# A helical minibinder against Niabella aldehyde dehydrogenase

Our target is an aldehyde dehydrogenase from Niabella, possibly a single domain: MVYHNFIDLLNDLIRINNDRIAGYEKAVAELKEEQDNYLKSIFGKMIIISHDHNTDLARLVDFLGGEATTGTTGAGKLYRLWLDVKTIFTGITDKRTVLEVAEKVESAARNAYKEALNEPGLPDELSNLLIAQEATLTESEHQIRALRNASSG

Our starting binder has three helices: SRERRRRLLRALRAGGEAAEAVLIDDAIYDTAEAIFYLEKRGSSPRIRRTTAELKRVLRDLFRRAAAL

Backbone model:
């Protein structure tokens, strides 16, 4: 199959975005402090952005004759970032630490997009979509970083 | 949008009342949009849990906006 590498590449990004969704959903459900409502608002935004991104990625997979995955990464690479900070979900962790994890998640996703854009021979339609989605991740990372910096006050 | 993001970043750097007003406005818009999106997507237990929590967030944000 001529498009096998591109289908795999797109499905890897879908898995990355599913990791993002799972982590942000857990944070929205389990963060307990009322003043965390700004954080939950931002995390809700990340959830819907990630769903929108996967919709467009899945359309390209289908267009290339592949099957879009519904899975996460095999090791839960981005979701694990949330789990490695055990105190986040016990209600002891301050806003800055939560935002640091979110920033790392967005940065890791953006880096996965950058790596995908290095694939030789990407058709323009794939490249243009990935560039646009990577730009959105850059905006998300900057917003989260700004909130983190402001929280140290 | 890019303009909303720039406005948010400027407000955060400035701090004070202006930052809180912009932050609350941005959060209300984003939270409402997320609730609308998730309600259209389905009613799985995960979606219902997330939607319910965001509705609580939205109510709190409206209370805070009314106090400004």
């Amino acid at each position: 199959m001529v498009y096998h590498n591109f289908i795999d590449l797109l499905n890897d990004l879908i898995r990355i975005n599913n990791d993002r969704i799972a982590g942000y959903e857990k944070a929205v459900a389990e963060l307990k402090e009322e003043q965390d409502n700004y954080l939950k608002s931002i995390f809700g935004k990340m959830i819907i952005i990630s769903h929108d991104h996967n919709t467009d990625l899945a359309r390209l997979v289908d267009f290339l004759g592949g099957e879009a995955t519904t899975g996460t990464t095999g090791a839960g690479k981005l979701y694990r970032l949330w789990l490695d900070v055990k105190t986040i979900f016990t209600g002891i962790t301050d806003k800055r630490t939560v935002l640091e994890v979110a920033e790392k998640v967005e940065s890791a996703a953006r880096n996965a997009y950058k790596e995908a854009l290095n694939e030789p021979g990407l058709p323009d339609e794939l490249s243009n979509l990935l560039i646009a989605q990577e730009a959105t991740l850059t905006e998300s990372e900057h917003q989260i970083r700004a909130l983190r910096n402001a929280s140290s006050g | 949008s890019r303009e909303r993001r720039r406005r948010l970043l400027r407000a955060l750097r400035a701090g004070g009342e202006a930052a809180e007003a912009v932050l609350i406005d941005d959060a209300i818009y984003d939270t409402a949009e997320a609730i609308f999106y998730l309600e259209k997507r389905g009613s799985s237990p995960r979606i219902r849990r997330t939607t319910a929590e965001l509705k609580r967030v939205l109510r709190d944000l409206f209370r805070r906006a009314a106090a400004l």

The site is helical too. The binder's first helix meets the target between Glu139 and Leu147, its second runs from target Tyr38 to His51, and its third lies near target Glu25, Val28 and Lys40. Every structure and binding effect here is computed rather than measured.

## The first helix and the far edge of the site

We begin with binder leucine 8 to tryptophan, and my guess, from the prediction, is that it greatly strengthens binding. Leucine touches target Gln143. Tryptophan keeps that contact, reaches Ala146 and Leu147, and hydrogen-bonds to target Tyr38. The broad ring, with its NH donor, probably ties the two target helices to one side chain. We carry it forward.

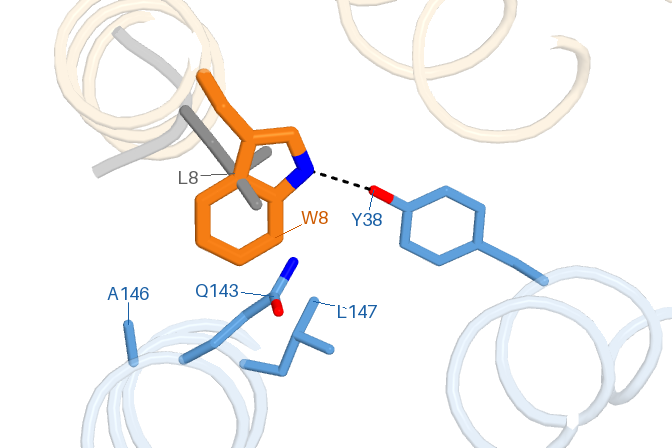
Leucine 8 to tryptophan beside target Tyr38, Gln143, Ala146 and Leu147, with the old side chain gray, the new orange and target residues blue. These views use one predicted model apiece and draw its polar contacts as dashes; the text counts only contacts that most of the models share.

Scoring arginine 46 to tyrosine, in the third helix, suggests poorer predicted binding. The salt bridge to target Glu25 gives way to contacts with Lys26 and Glu30, while the second helix loses contacts with target Ser41, Ile48 and Asp52. Perhaps accommodating the ring shifts the binder.

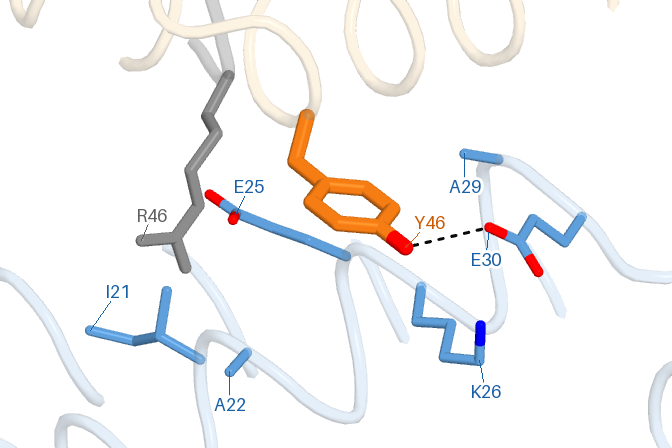
Arginine 46 to tyrosine near target Glu25, Lys26 and Glu30.

## Central and flanking contacts

It seems that alanine 34 to proline, placed in the running best, is very unfavorable to predicted binding. Alanine fits against target Gly44 and Ile48, whereas the variant has no reliable placement. Proline lacks a backbone NH and probably distorts the second helix.

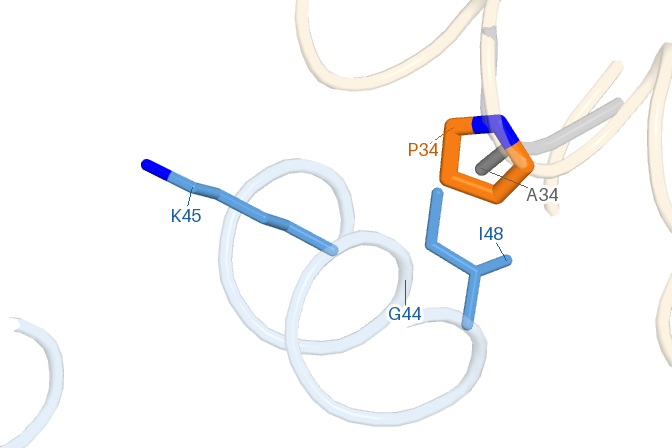
Alanine 34 to proline, overlaid on the earlier pose, by target Gly44 and Ile48.

With leucine 12 to phenylalanine, the binder is predicted to grip worse. Both side chains, on the first helix, touch target Ala146, Leu147 and Ala150, so the ring finds no new partner. Small shifts elsewhere offer no clear explanation.

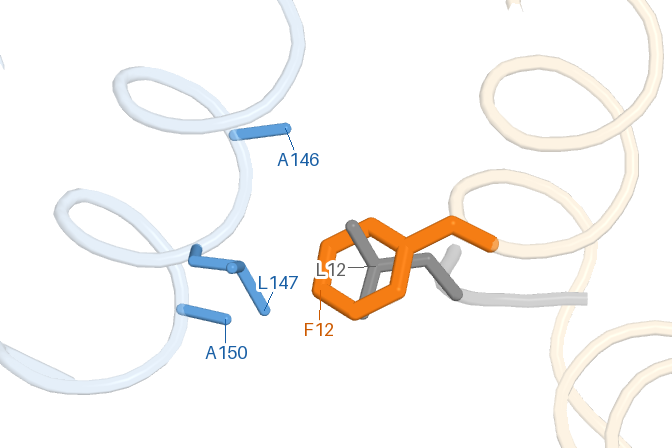
Leucine 12 to phenylalanine against target Ala146, Leu147 and Ala150.

For aspartate 30 to glutamine, in the second helix, predicted binding is much lower. Aspartate forms a salt bridge with target Lys45, and the variant cannot be placed with confidence. A neutral amide is probably a poor substitute for that negative charge.

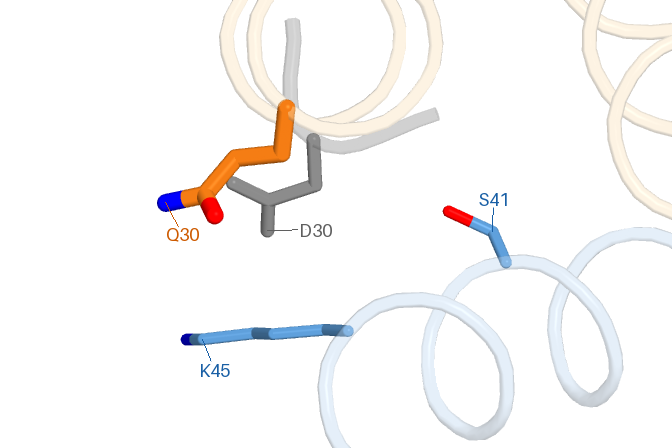
Aspartate 30 to glutamine, overlaid on the earlier pose, by target Ser41 and Lys45.

## Along the third helix

My guess is that arginine 46 to glutamine leaves predicted binding about unchanged. Glutamine only grazes target Glu25, so the salt bridge appears dispensable. That suggests tyrosine's problem here is its shape more than the missing charge. We keep arginine.

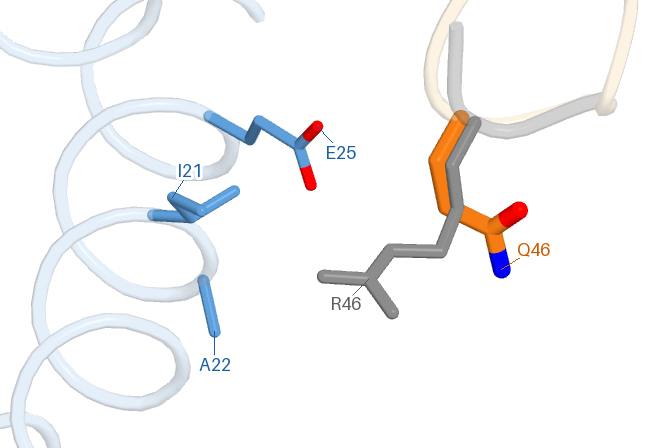
Arginine 46 to glutamine near target Ile21, Ala22 and Glu25.

Scoring valine 57 to leucine points to much poorer predicted binding. Valine rests on target Asn37 and Lys40, and leucine also reaches Ser41. But binder Ala27 and Thr31 lose their hydrogen bonds to that serine, and binder Glu53 loses its salt bridge to Lys40. The longer side chain seems to crowd out its neighbors.

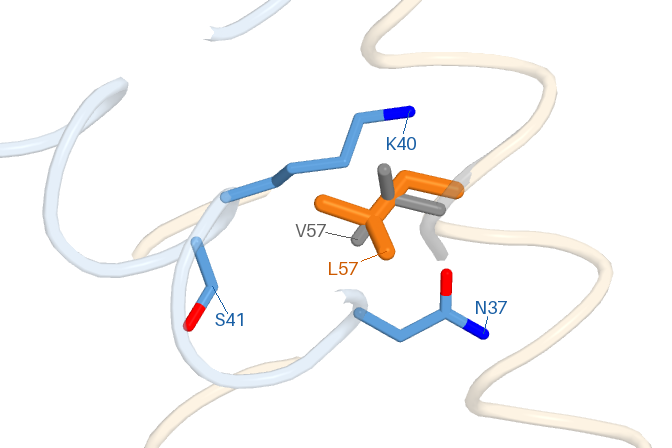
Valine 57 to leucine beside target Asn37, Lys40 and Ser41.

It seems that glutamate 53 to phenylalanine is strongly unfavorable to modelled binding. Glutamate lies against target Val28 and pairs with Lys40; with phenylalanine, no dependable pose emerges. Lost charge, added bulk or both could be responsible.

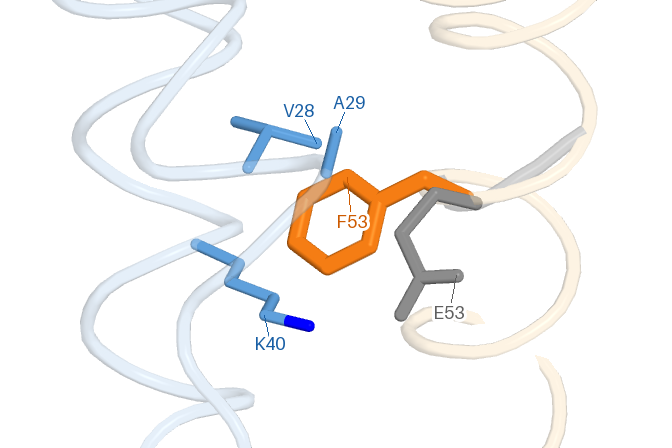
Glutamate 53 to phenylalanine, overlaid on the earlier pose, by target Val28 and Lys40.

## Around Glu139 and Gly44

With arginine 5 to alanine, the expected grip is far worse. Arginine, early in the first helix, leans on target Glu139, and the variant's position becomes uncertain. Alanine may be too small here, though that contact alone need not explain the loss.

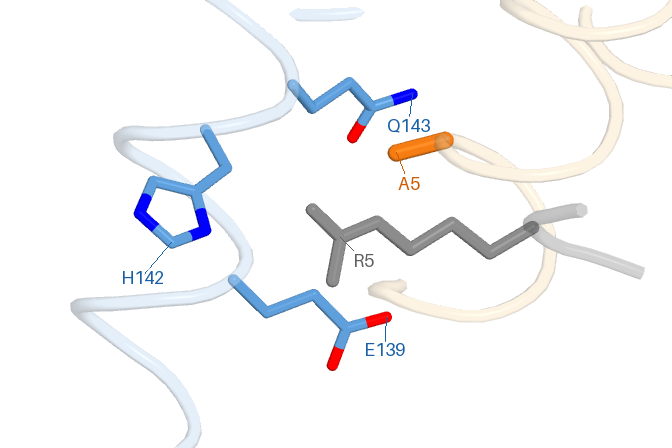
Arginine 5 to alanine, overlaid on the earlier pose, by target Glu139, His142 and Gln143.

For leucine 54 to lysine, computed binding is much lower. This third-helix leucine covers target Val28 and Gly44, and the variant finds no convincing pose. Burying a charge against that nonpolar surface is probably costly.

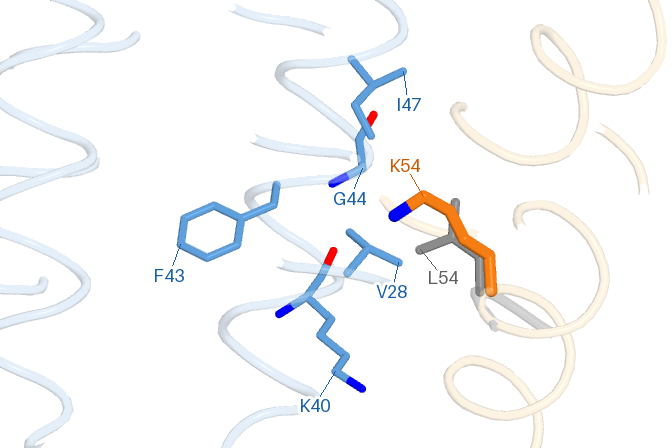
Leucine 54 to lysine, overlaid on the earlier pose, by target Val28, Gly44 and Ile47.

## Charged and polar edges

My guess is that tyrosine 37 to lysine, in the second helix, strengthens predicted binding. Tyrosine touches target Ile48, His51 and Asp52, hydrogen-bonding to the aspartate's backbone. Lysine keeps Ile48 and forms a salt bridge with Asp52. Some packing disappears, here and elsewhere, so the matched charges seem to outweigh it. This becomes the running best.

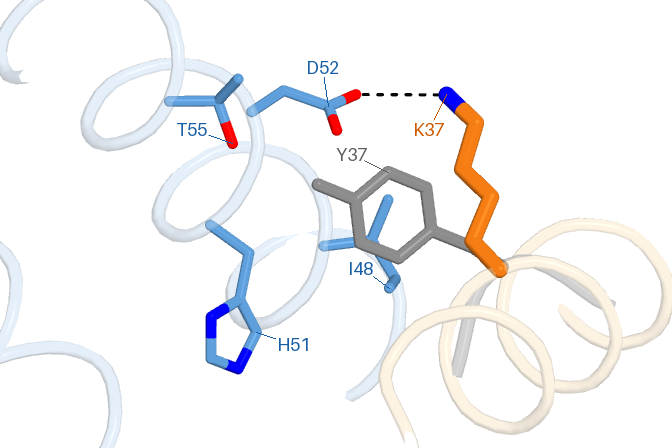
Tyrosine 37 to lysine beside target Ile48, His51 and Asp52.

Scoring arginine 5 to histidine suggests essentially unchanged predicted binding. Arginine now has a salt bridge to target Glu139, while histidine makes no lasting contact. The bridge therefore looks optional, and the contacts do not explain why alanine fares so much worse. Arginine stays.

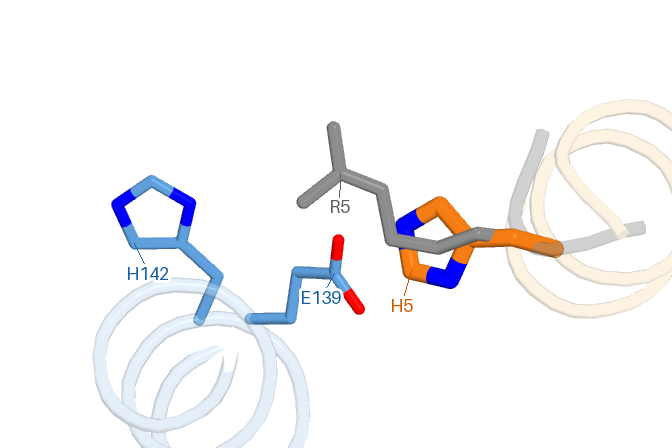
Arginine 5 to histidine near target Glu139 and His142.

## The second helix

It seems that binder leucine 38 to tryptophan is highly unfavorable to predicted binding. Leucine touches target Ile48, and tryptophan adds His51, Asp52 and Thr55. However, binder Lys37 loses Ile48, and binder Arg41 loses its packing on His51 and its hydrogen bond to Thr55. That arginine gains a salt bridge to target Asp56 but also approaches the like-charged Arg59. The ring apparently displaces useful neighbors.

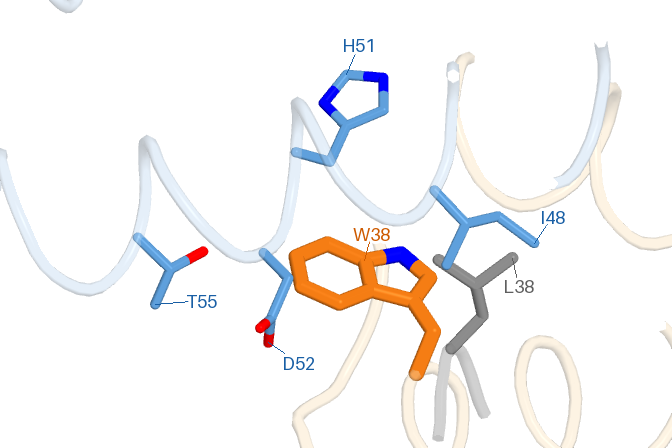
Leucine 38 to tryptophan, with the old binder overlaid on the new pose, by target Ile48, His51, Asp52 and Thr55.

With alanine 27 to threonine, the binder is expected to grip worse. Both residues touch target Tyr38, but binder Trp8 loses its hydrogen bond to that tyrosine and its contact with Ala146. The branched side chain may disturb a close fit.

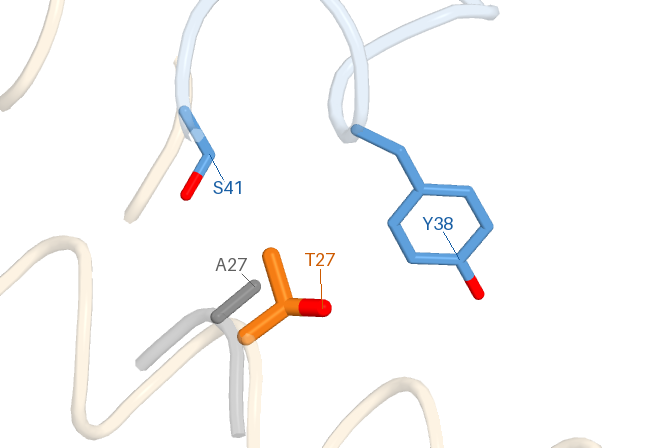
Alanine 27 to threonine beside target Tyr38 and Ser41.

## The margins of the interface

For threonine 50 to histidine, in the third helix, predicted binding is far lower. Threonine only brushes target Glu25 and Ile47, yet the variant has no trustworthy placement. The ring may lack room, but such faint contacts cannot settle that.

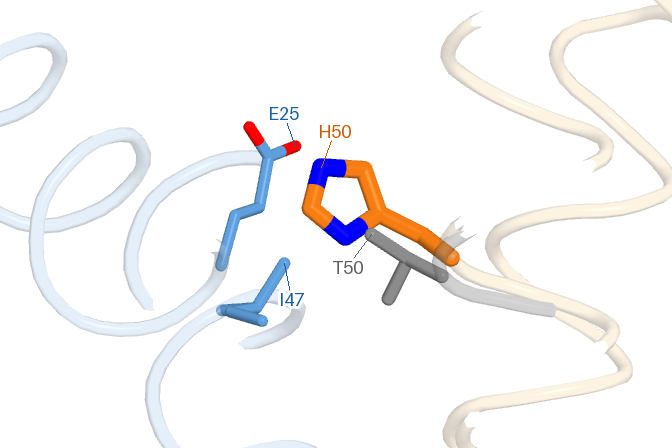
Threonine 50 to histidine, overlaid on the earlier pose, by target Glu25 and Ile47.

My guess is that leucine 9 to tyrosine, in the first helix, strengthens modelled binding. Leucine scarcely reaches target Ala146. Tyrosine lies against Glu139, Gln143 and Ala146, and hydrogen-bonds to Glu139 and the Gln143 backbone. Although binder Trp8 gives up Ala146, a ring with a hydroxyl appears well suited to this partly polar surface. We keep it.

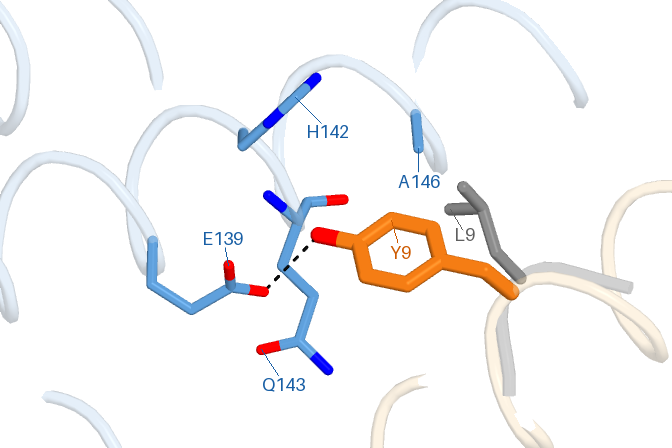
Leucine 9 to tyrosine beside target Glu139, Gln143 and Ala146.

## What this target wants

The best design combines Trp8, Tyr9 and Lys37, and is predicted to bind far better than the start, with a confidently modelled interface: SRERRRRWYRALRAGGEAAEAVLIDDAIYDTAEAIFKLEKRGSSPRIRRTTAELKRVLRDLFRRAAAL

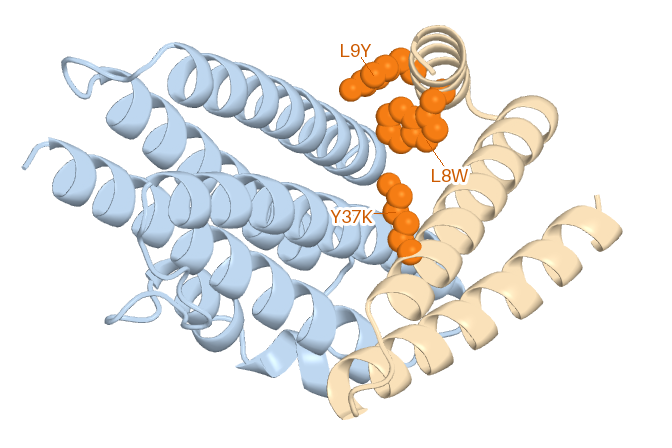
The final complex, with the target pale blue, the binder pale orange and the changed side chains as orange spheres.

The predictions favor aromatic side chains that can hydrogen-bond at binder positions 8 and 9, reaching target Tyr38 and the surface around Gln143. They favor complementary charges at binder Asp30, Lys37 and Glu53, facing target Lys45, Asp52 and Lys40. The salt bridges from binder Arg5 and Arg46 appear less important, though alanine at 5 and tyrosine at 46 are disfavored.

Elsewhere, the predictions favor modest side chains: leucine at binder positions 12, 38 and 54, alanine at 27 and 34, threonine at 50 and valine at 57. They argue against proline within the second helix, charge against the target's nonpolar Val28 and Gly44 patch, and bulk that gains contacts by displacing its neighbors.